Reshaping an antibody interface against a mannose transporter's EIIA domain

A protein surface that mixes aromatic rings, charged side chains and exposed backbone poses a chemical problem: a binder must cover the greasy parts while compensating polar groups for the water they lose. Here that surface belonged to the EIIA type-4 domain of the mannose-specific PTS EIIAB component from Escherichia coli O157:H7, and the binder was an antibody Fv.

Target sequence: TIAIVIGTHGWAAEQLLKTAEMLLGEQENVGWIDFVPGENAETLIEKYNAQLAKLDTTKGVLFLVDTWGGSPFNAASRIVVDKEHYEVIAGVNIPMLVETLMARDDDPSFDELVALAVETGRE

Starting antibody: VH: QVQLVESGGGVVQPGRSLRLSCAASGFTFSIRYMHWVRQAPGKGLEWVAVIDGKGSSTYSVDSVKGRFTISRDNSKNTLFLQMNSLRAEDTAVYYCAKNPGGGGGVAAMDVWGQGTTVTVSS VL: QSVLTQPPSVSAAPGQKVTISCSGSSSILALLDFSWYQQLPGTAPKLLIYDDDKRPSGIPDRFSGSKSGTSTTLGITGLQTGDEADYYCGTANSSSKTGVFGGGTKLTVL

Modelled complex:
Amino acid sequence: TIAIVIGTHGWAAEQLLKTAEMLLGEQENVGWIDFVPGENAETLIEKYNAQLAKLDTTKGVLFLVDTWGGSPFNAASRIVVDKEHYEVIAGVNIPMLVETLMARDDDPSFDELVALAVETGRE
Amino acid sequence: QVQLVESGGGVVQPGRSLRLSCAASGFTFSIRYMHWVRQAPGKGLEWVAVIDGKGSSTYSVDSVKGRFTISRDNSKNTLFLQMNSLRAEDTAVYYCAKNPGGGGGVAAMDVWGQGTTVTVSS
Amino acid sequence: QSVLTQPPSVSAAPGQKVTISCSGSSSILALLDFSWYQQLPGTAPKLLIYDDDKRPSGIPDRFSGSKSGTSTTLGITGLQTGDEADYYCGTANSSSKTGVFGGGTKLTVL
Repeated sequence: TIAIVIGTHGWAAEQLLKTAEMLLGEQENVGWIDFVPGENAETLIEKYNAQLAKLDTTKGVLFLVDTWGGSPFNAASRIVVDKEHYEVIAGVNIPMLVETLMARDDDPSFDELVALAVETGRE
Repeated sequence: QVQLVESGGGVVQPGRSLRLSCAASGFTFSIRYMHWVRQAPGKGLEWVAVIDGKGSSTYSVDSVKGRFTISRDNSKNTLFLQMNSLRAEDTAVYYCAKNPGGGGGVAAMDVWGQGTTVTVSS
Repeated sequence: QSVLTQPPSVSAAPGQKVTISCSGSSSILALLDFSWYQQLPGTAPKLLIYDDDKRPSGIPDRFSGSKSGTSTTLGITGLQTGDEADYYCGTANSSSKTGVFGGGTKLTVL
């Protein structure tokens, strides 16, 4: 499956995943990081990379983050810039996460999953 | 040695189109967010548009949405701004700028070109 | 989205310190990183500060940045006549996924 990593300000990322799992059942190949006081983009890159080391990234990685231009977005952007099938999308919420996880189970191409996530985040 | 050079500016009538180019050198162009910023005569800086390194995500300010399109050709290290349906208020110096890449957020811009002037006048 | 407000002008004598403020009303600005730019007359802008308080290579430490909540401040000590310029703050506009600049501040060194 395509790996998904959730990044948010504060402690929301884990709770978003738990809420989606309440609706969909346990999800494999999903990571998350929090962004807490005292951290910066460099520490977030380290936390993202630690999550990626635990995931199967062979089909690509999709970062879902809360705020465009915030530190979780900026850190993910630096990871994805030189990698094929790596992308970051801002505006994560429960509908976006649930729709993305459901579509992932249908074994889509990376580009198809990105397009869906962008569309659901705009709504 | 990092250099950005804009071209394509000129004097045009309202309703016409122009295409701006920004030639990039001295850095890995394909992995940098790139920006267009404009400055009307005697006025401050206004962000116009941004594009990611792959060219897959583009965004622009509301005042130009539907009229301006940012794009890039990574094989030629060139950034573009297609400006359609030009209006008098689009008169400005247009700068291209690159994201630092090794620090700063997506909205930070460390190297700027010298600018190209667009004048929209009847 | 939010307008970033800067004073239109500030002035001080050579050798003195000046601060330039930049603030906005939207609470989301507290989650974003600010940059500062110097624009000398007739030239393109130059990055002075990024990530609220970091200086790119080549920027002397008499330029400093700080952030508190939705407000950011550029500090310049040891003013020189060559510092006479327009100064802009900037940050992300998360709703439009672009940038936004303050209105700019003209610094005069008397």

All structures and binding effects described here were model predictions, and experiments might show something different. HC and LC mark the antibody's heavy and light chains, each numbered sequentially, and residues without a chain label belong to the target. Each mutant was made from the best design so far, the incumbent, and compared with it.

HC K54W + HC G105Q was expected to be a weaker binder than the starting antibody. In CDR-H2, the lysine had hydrogen-bonded to the backbone of target V80, K83 and Y86 and formed a salt bridge with E87. Tryptophan, which lacks that flexible, positively charged tip, only brushed the area. The glutamine in CDR-H3 stayed as marginal to N74 as the glycine had been. New contacts elsewhere with G69 and N74 apparently could not make up the loss, and the starting design stayed.

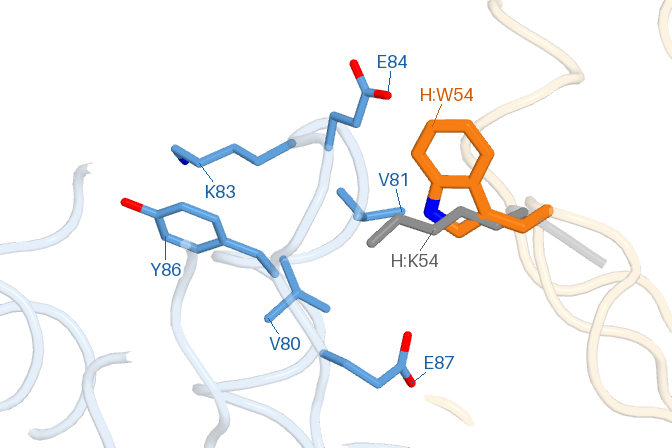
HC K54W near target V80, K83, Y86 and E87, with the old side chain in gray, the new one in orange and target residues in blue. Only one of the repeated predictions is pictured each time, with dashes for its possible hydrogen bonds; the description keeps to bonds found in a majority of the models.

HC V106G + LC T98A also gave a weaker predicted binder. The CDR-H3 valine had rested against target W68 and F73 while its backbone hydrogen-bonded to N74, whereas the threonine had only grazed W68. The mutant could not be placed reliably on the target, so its contacts were unknown. Glycine plausibly removed hydrophobic packing and loosened the loop, although the two mutations were not separated.

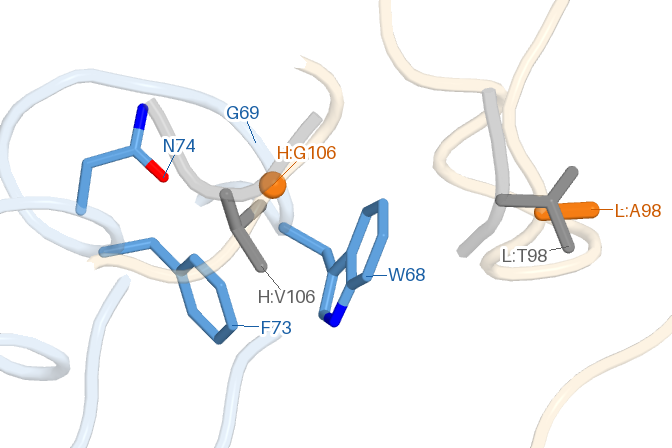
HC V106G + LC T98A beside target W68, G69, F73 and N74.

With LC K97L, expected binding was about the same, and the incumbent was kept. Leucine in CDR-L3 lay against target W68 as lysine had, suggesting that this contact did not need a positive charge. Elsewhere, contacts with E87 and W68 appeared while hydrogen bonds to R78 and H9 disappeared.

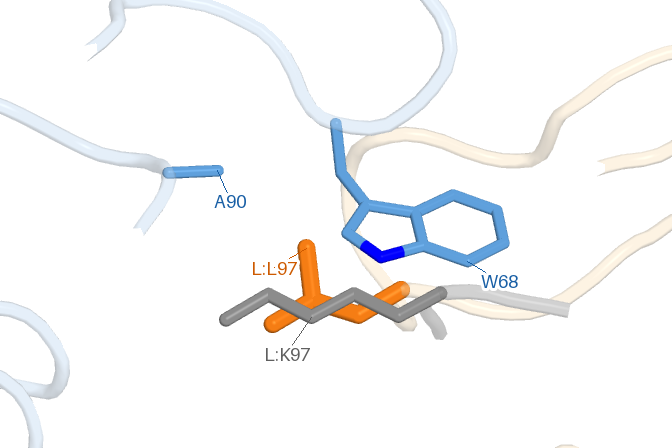
LC K97L with target W68 and A90.

HC D52N + LC S95T was expected to be a stronger binder and became the incumbent. The CDR-H2 aspartate had sat close to target E87, placing two negative charges together. Asparagine kept a similar shape without the charge and made only light contact. LC position 95 had no lasting contact with the target before or after. Relief of repulsion was therefore the likelier explanation, though neither mutation was tried alone.

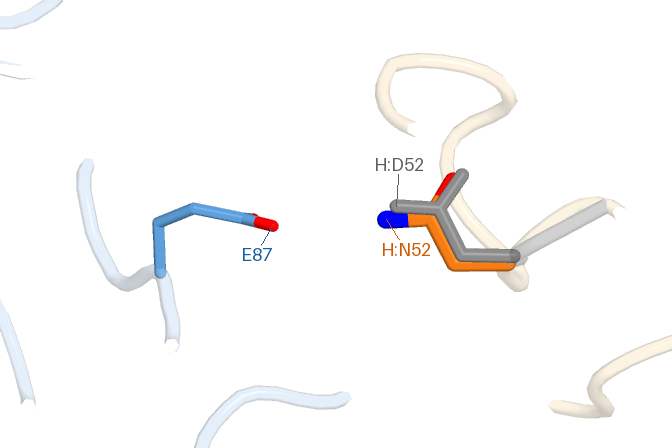
HC D52N next to target E87.

LC K97A left predicted binding essentially unchanged and was not adopted. In this incumbent the lysine had touched both W68 and A90. Alanine kept only the W68 contact, and HC Y59 also settled against that ring. A long side chain seemed dispensable here.

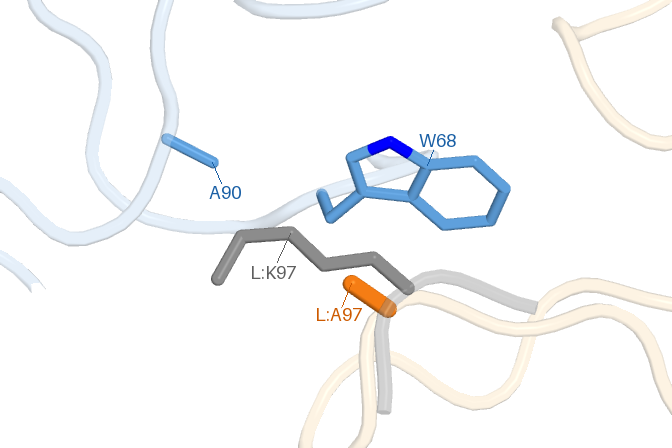
LC K97A alongside target W68 and A90.

For HC K54D + HC G102W, the prediction was a weaker binder. Aspartate, short and unable to donate hydrogen bonds from its side chain, lost the lysine's hold on the backbone of V80, K83 and Y86. In CDR-H3, the glycine's backbone hydrogen bond to R78 gave way to a glancing tryptophan contact. Either loss could have mattered, and both mutations were dropped.

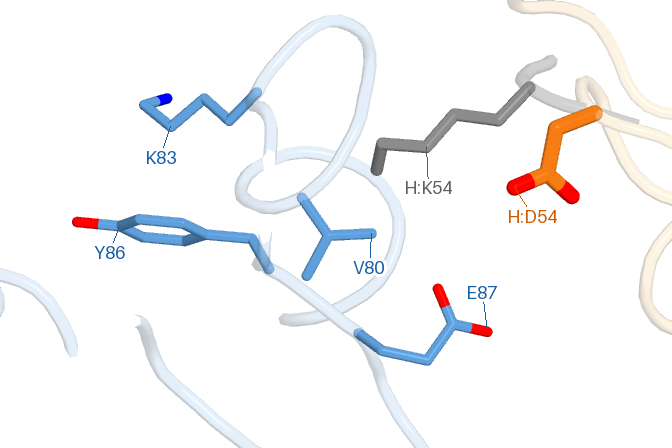
HC K54D with target V80, K83, Y86 and E87.

HC G102Y + LC T98A was likewise expected to bind more weakly and was set aside. Tyrosine skimmed target R78 without preserving the backbone hydrogen bond, while alanine, like threonine, hardly reached W68. The lost bond offered one explanation, but the light chain mutation could also have contributed, perhaps through the shape of its loop.

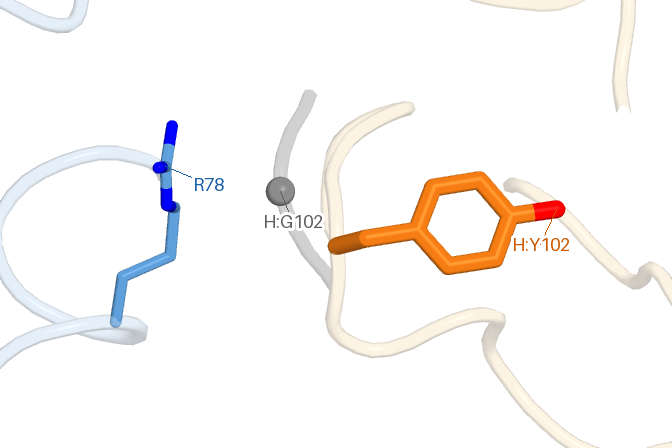
HC G102Y beside target R78.

HC Y33W produced a slightly stronger predicted binder and was carried forward. This CDR-H1 tyrosine had hydrogen-bonded to S77 in the starting design, but in the incumbent it only brushed F73, S77 and V88. The larger tryptophan ring packed against F73, and HC Y59 gained contact with W68. Fuller coverage of these aromatic residues probably supplied the small benefit.

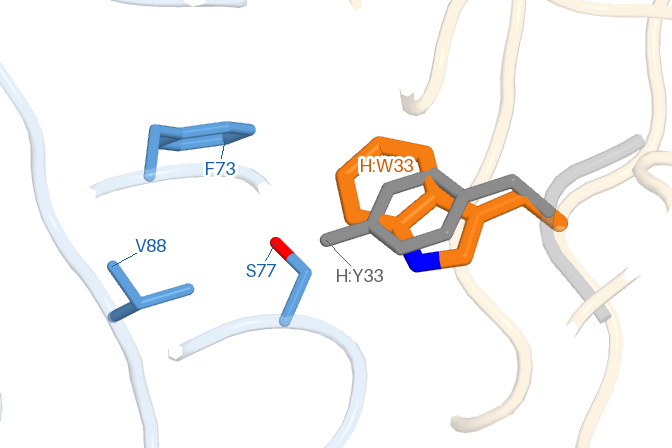
HC Y33W among target F73, S77 and V88.

HC I31D + LC L32Q + LC K97Q was expected to be a stronger binder, and all three mutations entered the incumbent. In CDR-L1, leucine had made only faint contact with G69 and G70. Its glutamine replacement lay against G69 and hydrogen-bonded to the backbone of W68, a job to which an amide is well suited. LC Q97 maintained packing with W68, and LC S94 gained contact with T67. The CDR-H1 change looked unfavorable, trading packing against V81 for a negative charge near D82. The new hydrogen bond may have outweighed that cost, but a gain for a group does not show that each member helped.

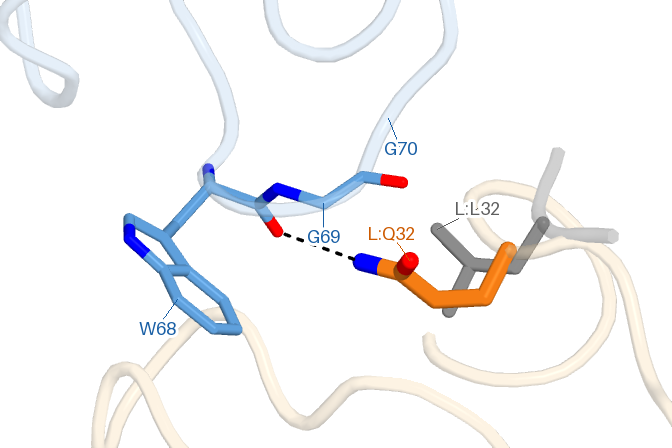
LC L32Q with target W68, G69 and G70.

From HC G102F + LC Q97E came a stronger predicted binder, which took over as incumbent. By this stage the glycine only grazed E42 and R78, so it had no hydrogen bond to the target to lose. Phenylalanine packed against R78, and aromatic faces generally pair well with arginine's flat, positive end. Tryptophan and tyrosine had not achieved that packing, but they had come with different partners in an earlier background, which prevented a clean comparison of the rings. LC E97 kept the contact with W68.

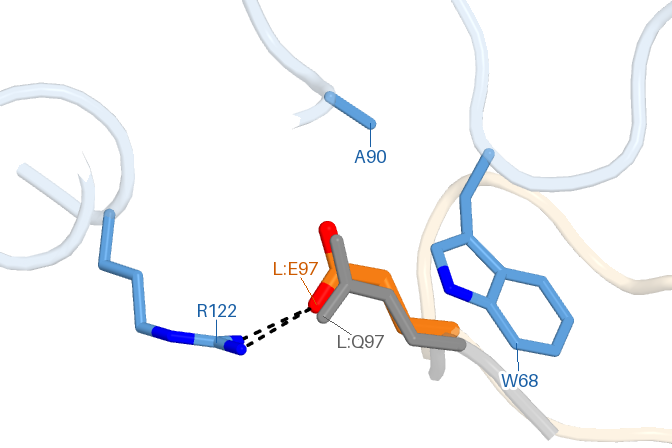
LC Q97E near target W68, A90 and R122.

HC V106I + LC E97Q was expected to be a weaker binder and was not kept. Isoleucine retained the valine's packing with W68 and F73 and its backbone hydrogen bond to N74, and glutamine still lay against W68. These local contacts did not explain the result. However, LC L31 and LC S94 both lost their packing with T67, hinting that the extra bulk shifted the antibody's seating.

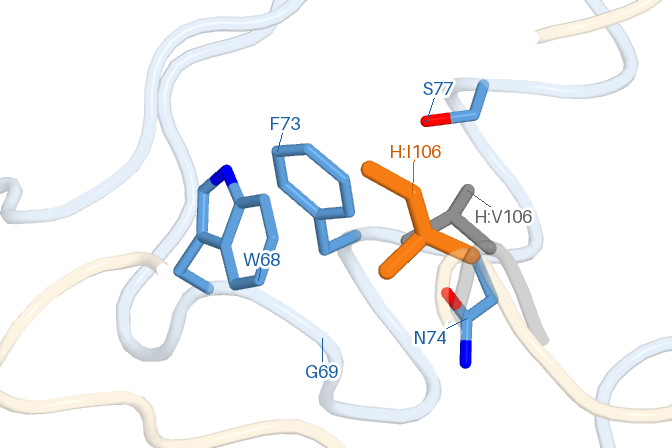
HC V106I with target W68, F73, N74 and S77.

Predicted binding also weakened with HC V106I + HC A107E + LC E97Q, so the incumbent stood. The isoleucine and glutamine again preserved their local contacts, and neither alanine nor glutamate at HC 107 engaged the target steadily. Contacts formed with V81 and R78, but HC W33 lost its packing with F73, as did LC L31 with T67. This was again consistent with a small displacement spreading across the interface.

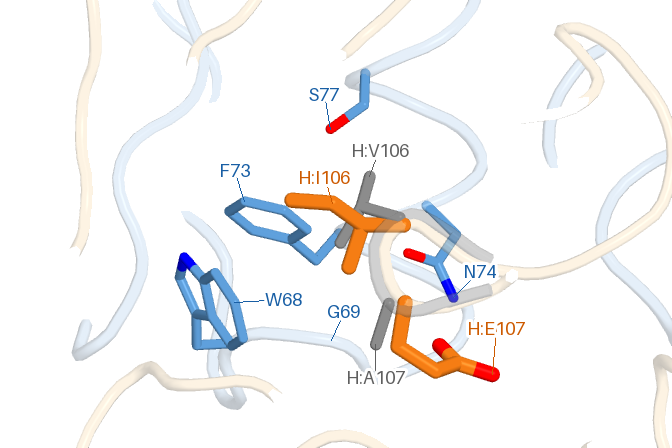
HC V106I + HC A107E near target W68, F73, N74 and S77.

LC D33P + LC E97Q yielded a weaker expected binder and was discarded. The CDR-L1 aspartate had lightly touched S71, and proline instead brushed G69 and N74, while glutamine stayed against W68. Despite new packing with V81, F35 and G69, the mutant lost the hydrogen bonds from HC K54 to the backbone of V80, K83 and Y86. Proline restricts backbone shape, so it may have altered the pose enough to affect the other chain.

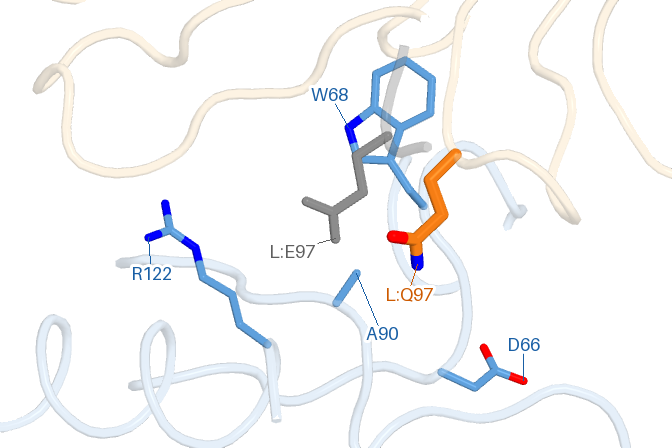
LC E97Q with target D66, W68, A90 and R122.

LC E97Q alone was expected to bind about as well as the incumbent, which kept its glutamate. Both side chains packed against W68, although in the mutant HC K65 came near the similarly charged target R122. This neutral result helped untangle the earlier pairs. It pointed to HC G102F as the source of its pair's gain, and to HC V106I and LC D33P as the main liabilities in theirs.

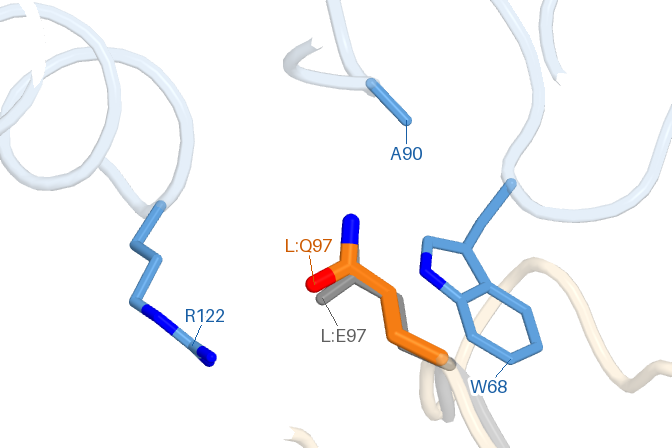
LC E97Q beside target W68, A90 and R122.

The best design overall carried HC I31D + HC Y33W + HC D52N + HC G102F + LC L32Q + LC S95T + LC K97E. It was expected to be a far stronger binder than the starting antibody, and its interface was modelled with confidence.

Final antibody: VH: QVQLVESGGGVVQPGRSLRLSCAASGFTFSDRWMHWVRQAPGKGLEWVAVINGKGSSTYSVDSVKGRFTISRDNSKNTLFLQMNSLRAEDTAVYYCAKNPGFGGGVAAMDVWGQGTTVTVSS VL: QSVLTQPPSVSAAPGQKVTISCSGSSSILALQDFSWYQQLPGTAPKLLIYDDDKRPSGIPDRFSGSKSGTSTTLGITGLQTGDEADYYCGTANSTSETGVFGGGTKLTVL

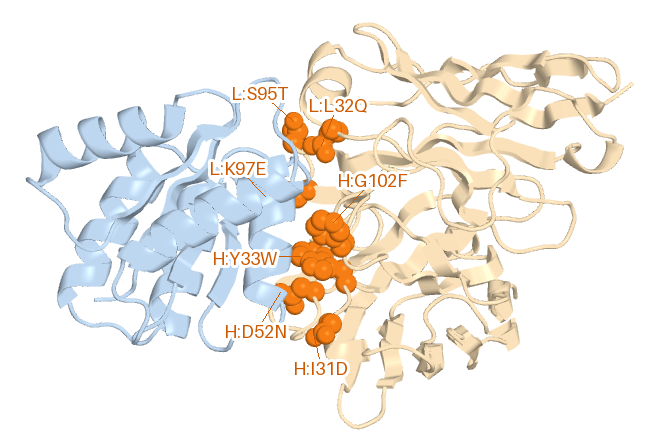
The whole final complex, with the target in pale blue, the antibody in pale orange and side chains that differ from the start as orange spheres.

The predictions favored a binder that surrounded target W68 and F73 with closely fitted side chains. Valine at HC 106 reached both rings and bonded to N74 through its backbone, tryptophan at HC 33 covered F73 and S77, and HC V50, HC Y59 and LC A92 added packing around W68. Glutamine at LC 32 supplied a hydrogen bond to the backbone of W68, though its benefit was never isolated. LC 97 was permissive, touching W68 whether positive, negative or neutral.

Beyond that patch, the favored design had lysine at HC 54 to meet E87 and the backbone of V80, K83 and Y86. It also placed neutral polar residues near E87, at HC 52, 56 and 57, and phenylalanine at HC 102 against R78. The predictions argued against isoleucine at HC 106 and proline at LC 33. With less certainty, because those mutations came in unresolved pairs, they also disfavored glycine at HC 106, tryptophan or aspartate at HC 54, alanine at LC 98 and a negative charge beside target E87.